Substitutions in a helical minibinder designed against FlgN

Target, the flagellar protein FlgN from Phycisphaerales: MRAAESVREGSRMTGIESNDSQNLVALVDEQLKLYKQLDALSMRQHEFVESEDTDGLLKVLGQRQELIKSITDSATRMAPYRARWDDHVRELKEPLRDRLRKGLDNLSAVMQAIAERDESDRVAMETRRDAVKGQLGGVKRGTAAVSAYGGTAQTRGPRYQDRKA

Starting design: NSPYSYLNDKEKYKLSSIVLKEAEKARKKTKKLIKEYKKARGSSKSLDIILAIIESLLYFINLNKIVILILQ

Here is the predicted structure of the unmutated complex.
Amino acid sequence: MRAAESVREGSRMTGIESNDSQNLVALVDEQLKLYKQLDALSMRQHEFVESEDTDGLLKVLGQRQELIKSITDSATRMAPYRARWDDHVRELKEPLRDRLRKGLDNLSAVMQAIAERDESDRVAMETRRDAVKGQLGGVKRGTAAVSAYGGTAQTRGPRYQDRKA
Amino acid sequence: NSPYSYLNDKEKYKLSSIVLKEAEKARKKTKKLIKEYKKARGSSKSLDIILAIIESLLYFINLNKIVILILQ
């Protein structure tokens, strides 16, 4: 594939061994595209968590799982560039070096947004789980109170420990 | 169909509590790494920190998936 010949020759005249360093920039761009897709799925997940739509939630989790495989594969290809990071940065000309830095900044920002949204979803799931626990305790207590009868004498099993536990 | 359907409600509640605690740890780690990236922008550590954020975030995401599957 010779589609990059003009780019290679331009890079050669102004830089040395820029093909690997350009590949790093492309890998960061790829990761950013994948994370933007994950961000969109994360927004869908949040909607399904908020609406308690179990079917939608399971579907989006499957879509995220497939996308995570791609993210992991891309990150694996990016990992070797750690070893010669200073060399890669030095080999890039300023326009591409700036693109690399901005790409990492953008990637960090998207990951932060996803993490904050997943935290909100985690809190919502905790709140829902805790409310269900309280509702189960309340139903038991309510049932015992309703089963009062002429001459009620009932040792209710549970004390009101759900609030303390 | 949840892979956790073999658990009774008490077991589901207990397991989800454990997983939620792990998710909180992963969330805090991810948040800390993002702060480290912001401090180290442009340094030789930038890619290392980004790769660490990726790993920590994907772990956190997986824990959230597990909680959702348990709560079904």

The site is an extended, helical surface of the target. Binder helix 2 lies along a largely nonpolar strip that includes target Leu57, Leu61, Ile68, Met78, Trp85 and Met111. Binder helix 1 follows a more polar track from target Asp105 to Lys133.

All structures and binding changes described here are computed, and none is measured in the laboratory. Each trial modifies the template, meaning the best design so far, and is compared with it.

Trial 1 introduces S44K in binder helix 2, where Ser44 only grazes target Trp85 and Asp86. The predicted outcome is a gain of affinity, and the variant becomes the template. Lys44 is just as peripheral, although binder Leu69 and Leu71 now meet target Leu61 and Met125, respectively. The contacts at position 44 do not explain the gain.

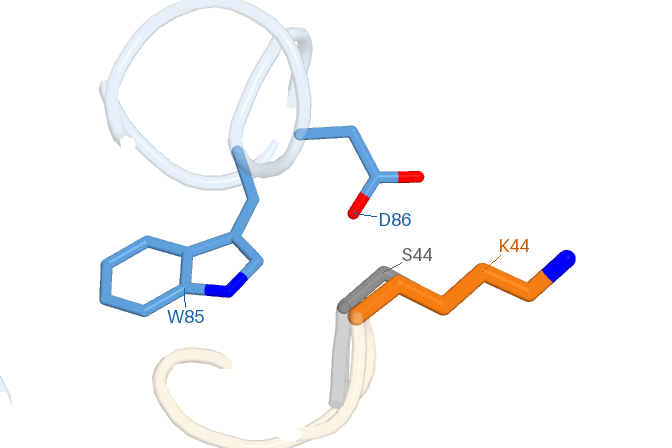
S44K beside target Trp85 and Asp86, with the old side chain in gray, the new one in orange and target residues in blue. Only one of the repeated predictions is pictured each time, with dashes for its possible hydrogen bonds; the text counts only contacts that most of the models share.

Trial 2 makes L47I in helix 2, replacing a leucine that rests against target Met78, Tyr81, Arg82 and Trp85. For binding, this is a probable wash, and the template stays. Ile47 keeps these partners except Tyr81, and the backbone of binder Ser43 loses its hydrogen bond to target Trp85. The pocket seems to accept either nonpolar shape.

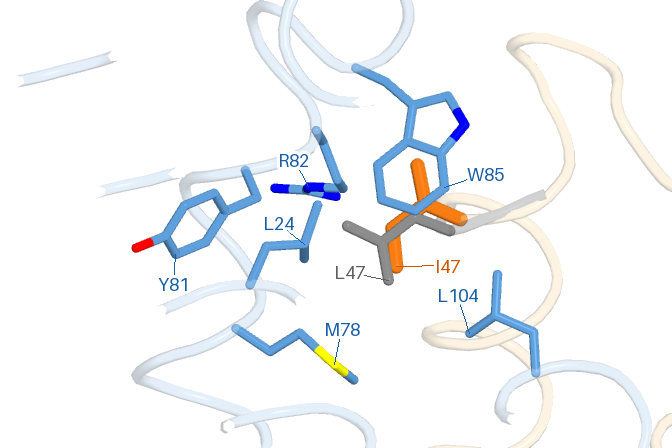
L47I among target Met78, Tyr81, Arg82 and Trp85.

Trial 3 tests K10D in helix 1, where Lys10 has no lasting contact with the target. The variant's predicted affinity stays level with the template's, so it is set aside. Asp10 finds no partner either, which probably explains why reversing the charge matters so little.

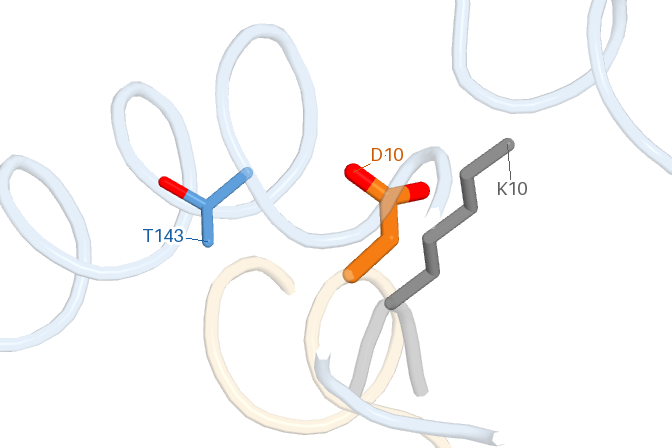
K10D shown with target Thr143.

Trial 4 combines D9S, L47F and I68H. Binder Asp9 brushes target Arg129, Leu47 occupies the pocket by target Trp85, and Ile68 lies against target Leu57, Leu61 and Met125. This variant is predicted to bind more tightly than the template, and all three substitutions are carried forward. Ser9 makes no stable contact, His68 keeps the isoleucine's partners, and Phe47 reaches further, to target Leu24 and Leu104. Fuller filling of the pocket is a plausible contribution, but the trial cannot assign credit to any one substitution.

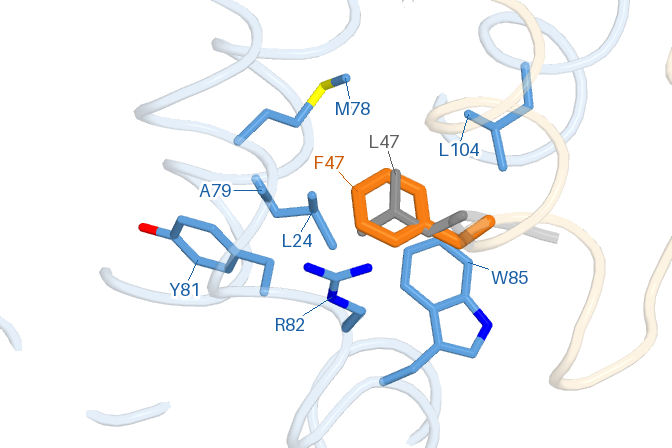
L47F surrounded by target Leu24, Met78, Tyr81, Arg82, Trp85 and Leu104.

Trial 5 introduces V67T in helix 2, where Val67 lies just within reach of target Met125. The predicted outcome is no change in affinity, and the template is retained. Thr67 settles against Met125. Threonine has nearly the shape of valine, and this edge position apparently tolerates its hydroxyl group.

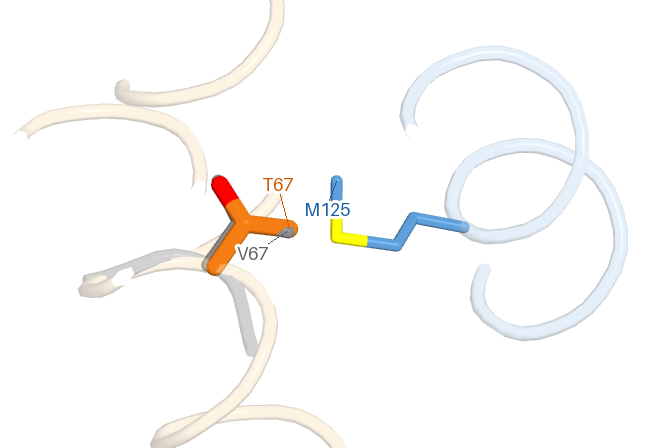
V67T next to target Met125.

Trial 6 makes S16D in helix 1, where Ser16 hydrogen bonds to target Arg129. The prediction is a severe impairment of binding, and the substitution is dropped. The binder adopts a different pose, in which Asp16 forms a salt bridge with target Arg82, far from its former partner. Aspartate might seem a natural match for Arg129, but the added charge may instead favor a competing arrangement.

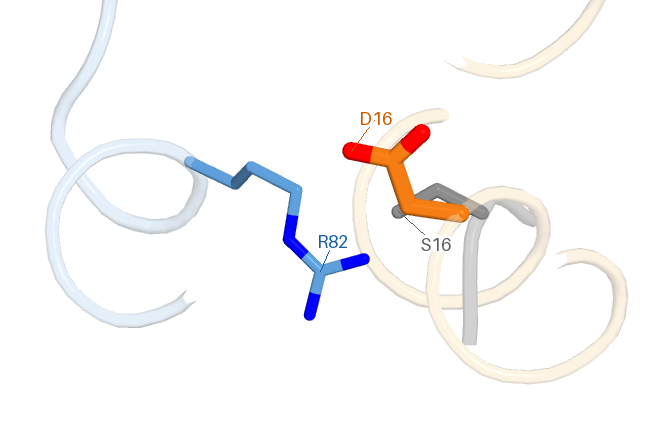
S16D with target Arg82, the old binder laid onto the new pose.

Trial 7 tests F60R in helix 2, where Phe60 covers target Ala115, Asp118 and Glu119. Predicted affinity sinks below that of the template, which is kept. Arg60 touches Ala115 and hydrogen bonds to its backbone, but forms no salt bridge with either acid. Despite its negative charge, this patch seems better served by a broad ring lying across its side chains.

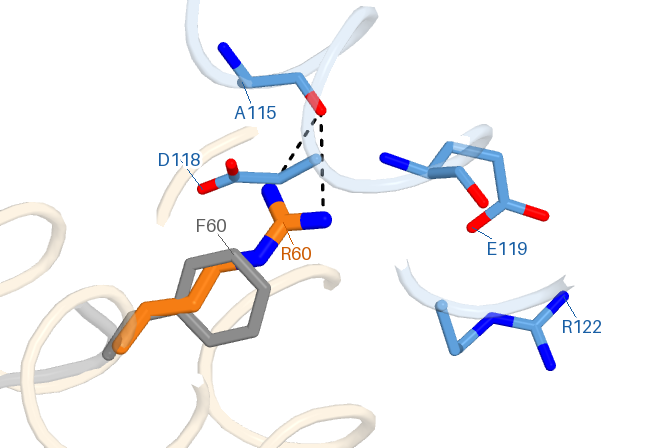
F60R near target Ala115, Asp118, Glu119 and Arg122.

Trial 8 introduces Y37V in helix 1. Tyr37 lies against target Leu104, Asp105 and Ser108, and hydrogen bonds to both the side chain and backbone of Asp105. This variant is expected to bind far less tightly than the template and is discarded. Val37 reaches only Ser108, the pose shifts, and binder Arg41 loses its salt bridge to target Asp105. Valine has neither the reach nor the hydroxyl of tyrosine, which suggests that the tyrosine anchors this end of the helix.

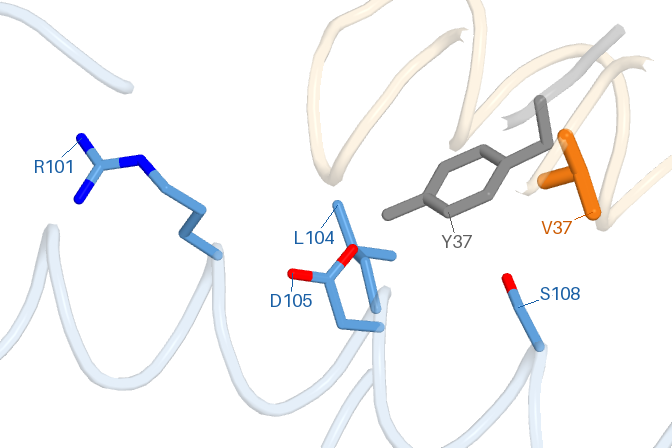
Y37V facing target Arg101, Leu104, Asp105 and Ser108.

Trial 9 combines S17R, D48A and I50V. Binder Ser17 hydrogen bonds to target Arg129, Asp48 skims target Arg82, and Ile50 sits against target Leu104 and Ser108. The predicted outcome is a large loss of affinity, so none is adopted. The binder takes another pose, with Arg17 and Ala48 out of regular contact and Val50 against target Arg82 and Trp85. Repulsion between Arg17 and target Arg129, removal of the acid, or looser packing at position 50 could each contribute.

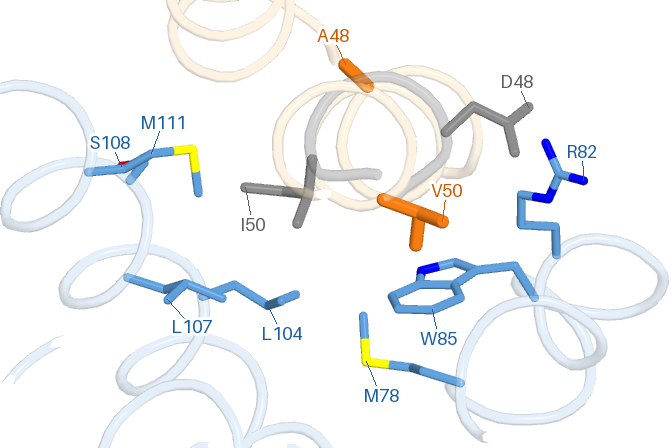
I50V and D48A with target Arg82, Trp85, Leu104 and Ser108.

Trial 10 brings together Y37R, L51D and L58I. Binder Tyr37 holds target Asp105, Leu51 contacts target Ala79 and Arg82, and Leu58 meets target Ile68 and Ile71. Binding is predicted to be heavily impaired, and the template stands. The variant cannot be placed reliably on the target, so its contacts are unknown. Losing the tyrosine, as in trial 8, and putting a charge on the nonpolar face of helix 2 are both plausible causes.

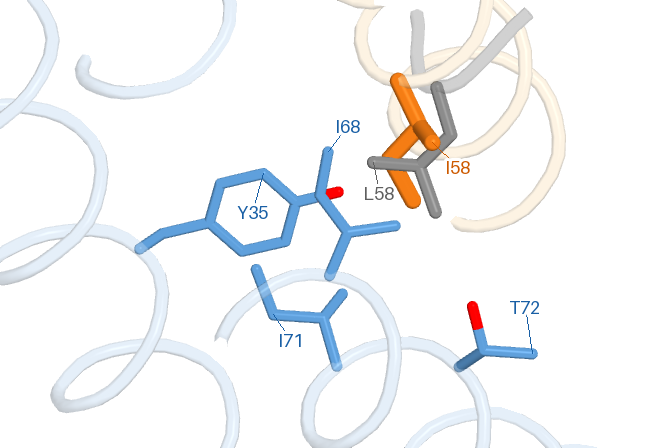
L58I near target Tyr35, Ile68, Ile71 and Thr72, with the variant laid onto the earlier design's pose.

Trial 11 makes R27Y in helix 1. Arg27 forms a salt bridge with target Glu119 but also lies close to the like charge of target Arg122. Predicted affinity rises above the template's, and this variant takes over as the template. Tyr27 rests on target Ala115 and Glu119, while binder Leu20 gains contact with target Met125 and a backbone hydrogen bond to target Arg122. Added packing and relief of repulsion probably outweigh the lost salt bridge.

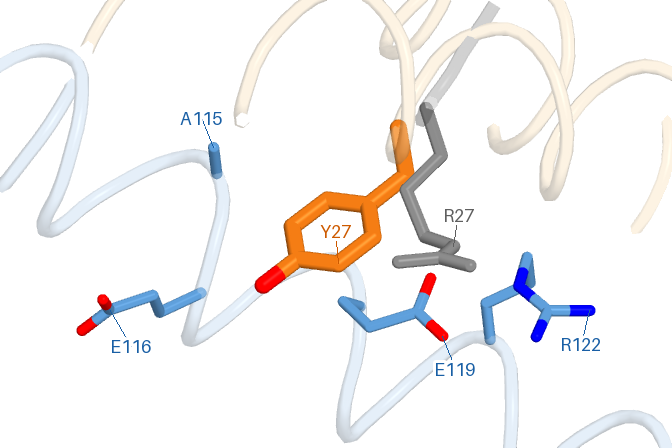
R27Y beside target Ala115, Glu116, Glu119 and Arg122.

Trial 12 combines K10E, N62E and H68Y. In the current template, Lys10 touches target Leu136, Asn62 has no regular partner, and His68 hydrogen bonds to target Gln45 while contacting target Leu57, Leu61 and Met125. This variant may well bind about as tightly as the template, which is retained. Neither glutamate engages the target, and Tyr68 preserves the histidine's interactions while also leaning on Gln45. The two rings appear to do much the same job.

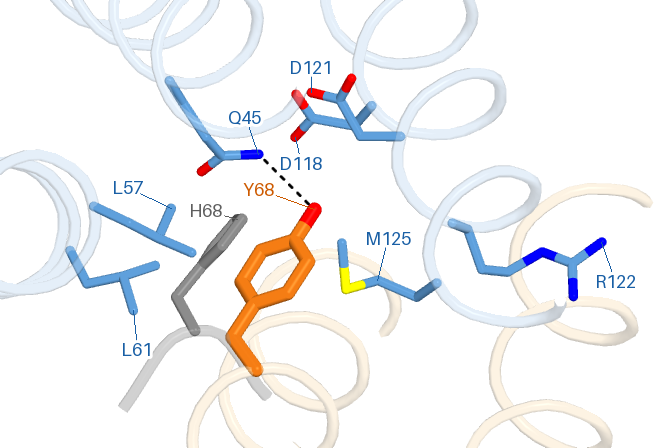
H68Y among target Gln45, Leu57, Leu61 and Met125.

Trial 13 tests S9Y in helix 1, where Ser9 now touches target Leu136. The predicted outcome is unchanged affinity, and serine is kept. Tyr9 meets the same leucine, while nearby binder residues gain hydrogen bonds to target Arg129 and lose some packing. The larger side chain seems to add little at this end of the interface.

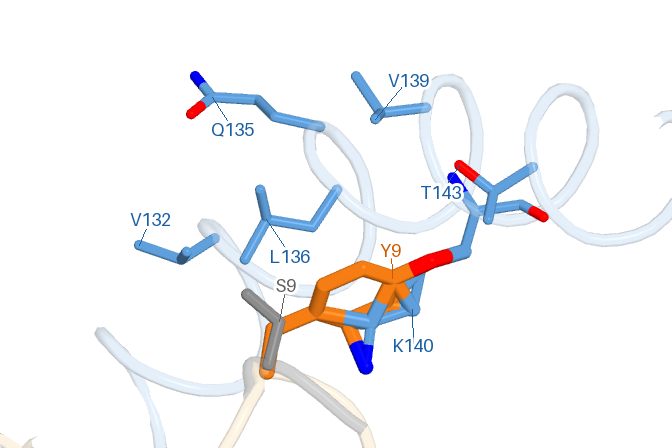
S9Y near target Val132, Gln135, Leu136 and Val139.

Trial 14 combines Y13R, K65R and L69E. Binder Tyr13 lies along target Arg129 and Lys133, Lys65 touches target Leu61 and hydrogen bonds to target Gln65, and Leu69 grazes target Leu58 and Leu61. The effect on binding is probably neutral, and the template stays. Both arginines keep their predecessors' partners, Arg13 adds a backbone hydrogen bond to target Arg129, and Glu69 remains marginal. Long side chains may be able to supply similar packing here while leaving their charges exposed.

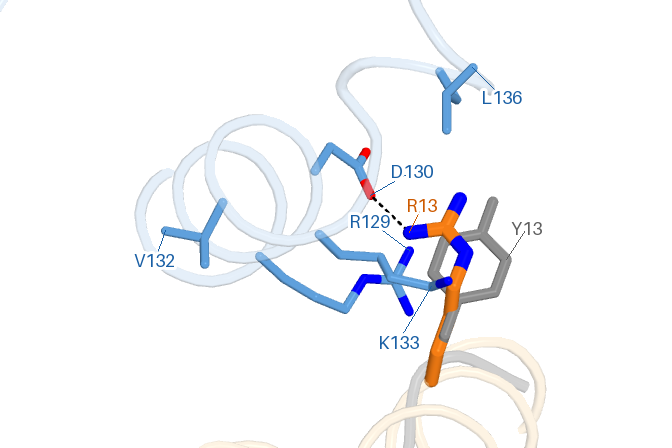
Y13R alongside target Arg129, Val132, Lys133 and Leu136.

Trial 15 makes K44D, replacing the binder lysine at the fringe of target Trp85 and Asp86. Modelled affinity remains level with the template's, and Lys44 is retained. Asp44 sits near the like charge of target Asp86 without an evident penalty. This argues against simple charge attraction as the reason for the gain in trial 1.

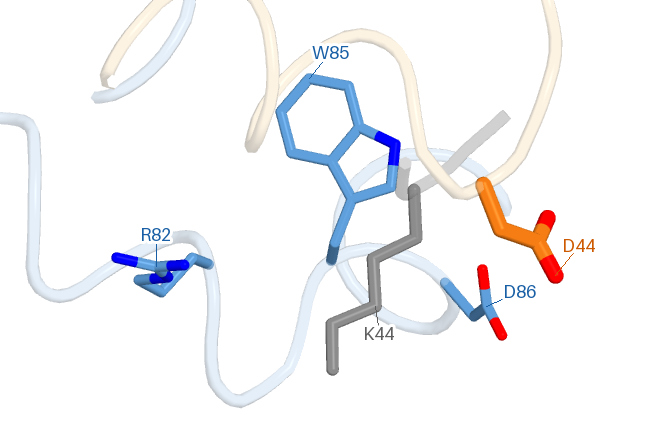
K44D beside target Arg82, Trp85 and Asp86.

Trial 16 combines S9P, F47L and H68Y. Binder Ser9 touches target Leu136, Phe47 fills the pocket by target Trp85, and His68 lies between target Gln45, Leu57, Leu61 and Met125. This variant is expected to bind about as tightly as the template and is not adopted. Pro9 keeps Leu136, Tyr68 lacks the hydrogen bond to Gln45, and Leu47 no longer reaches target Leu24 or Leu104. Binder Ile50 and Ile54 gain packing on target Met111 and Ala75, which may compensate. Phenylalanine at position 47 is thus dispensable in this combination.

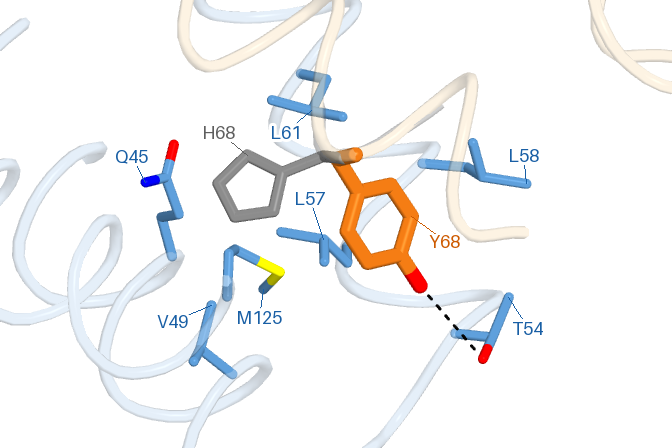
H68Y with target Gln45, Leu57, Leu58, Leu61 and Met125.

Trial 17 introduces Q72H at the binder's C terminus, where Gln72 rests on target Thr54 and Leu58. No change in affinity is predicted, and the template holds. His72 hydrogen bonds to Thr54 and touches target Leu57 and Met125, while binder Leu20 loses packing on target Met125 and Arg129. The gains and losses may roughly cancel.

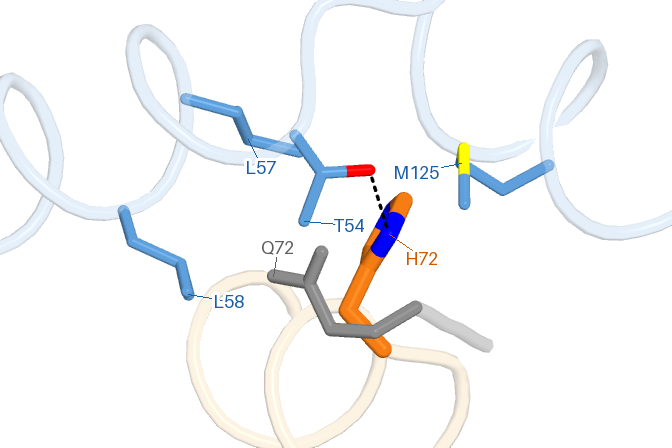
Q72H near target Thr54, Leu57, Leu58 and Met125.

Trial 18 tests I34Q in helix 1, where Ile34 contacts target Gln112. For binding this is a probable wash, so isoleucine stays. Gln34 lies against the same residue, suggesting that this contact does not require a nonpolar side chain.

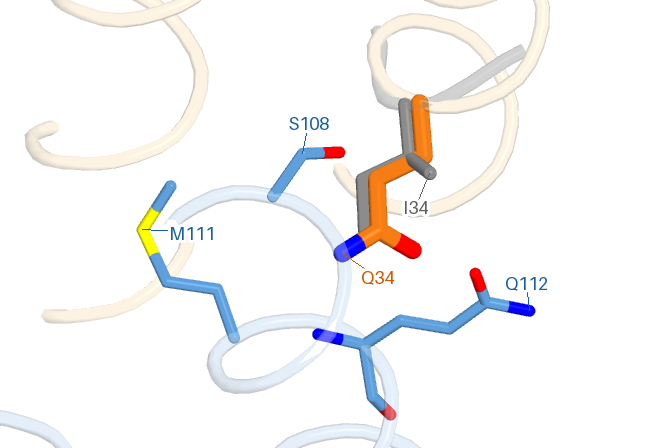
I34Q facing target Ser108, Met111 and Gln112.

Trial 19 makes I34L, again replacing the binder isoleucine next to target Gln112. Predicted affinity matches that of the template, which is unchanged. Leu34 keeps Gln112 and also reaches target Ser108. The position appears to accept several medium-sized side chains equally.

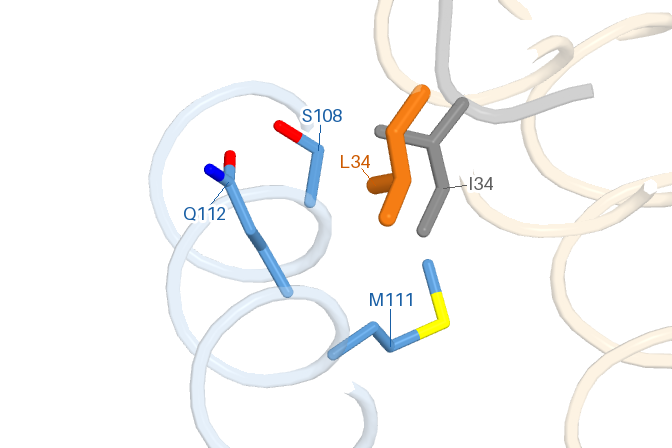
I34L facing target Ser108, Met111 and Gln112.

The best design overall is the variant from trial 11, carrying D9S, R27Y, S44K, L47F and I68H. It is predicted to bind far better than the starting design, and its interface is modelled with confidence.

Final design: NSPYSYLNSKEKYKLSSIVLKEAEKAYKKTKKLIKEYKKARGSKKSFDIILAIIESLLYFINLNKIVHLILQ

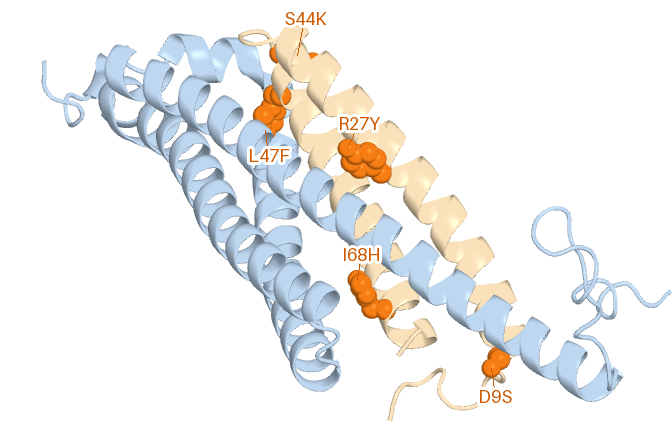
The final complex, with the target in pale blue, the binder in pale orange and side chains that differ from the start as orange spheres.

Against this target, the predictions favor a continuous nonpolar face on binder helix 2. Leucine, isoleucine or phenylalanine at position 47 suits the pocket by target Trp85. Binder Ile50, Leu51, Ile53, Ile54, Leu57 and Leu58 continue that face, although none is tested individually. At position 68, histidine and tyrosine both fit against target Leu57, Leu61 and Met125.

The clearest single-position preferences are for aromatic rings. The predictions favor binder Tyr37 to hydrogen bond with target Asp105, and Tyr27 and Phe60 to cover the area around target Ala115 and Glu119. Arginine fares worse at both 27 and 60, despite the nearby acids. Near target Arg129, the favored designs keep small, neutral serines at binder positions 16 and 17.

The changes to avoid are a short side chain at binder position 37, aspartate at 16 and arginine at 60. Arginine at 17, aspartate at 51, and smaller residues at 48 and 50 are suspect, but only from combined trials. Binder positions 9, 10, 34, 67 and 72 tolerate the alternatives tried, and position 44 accepts either charge, with lysine predicted to bind better than the original serine.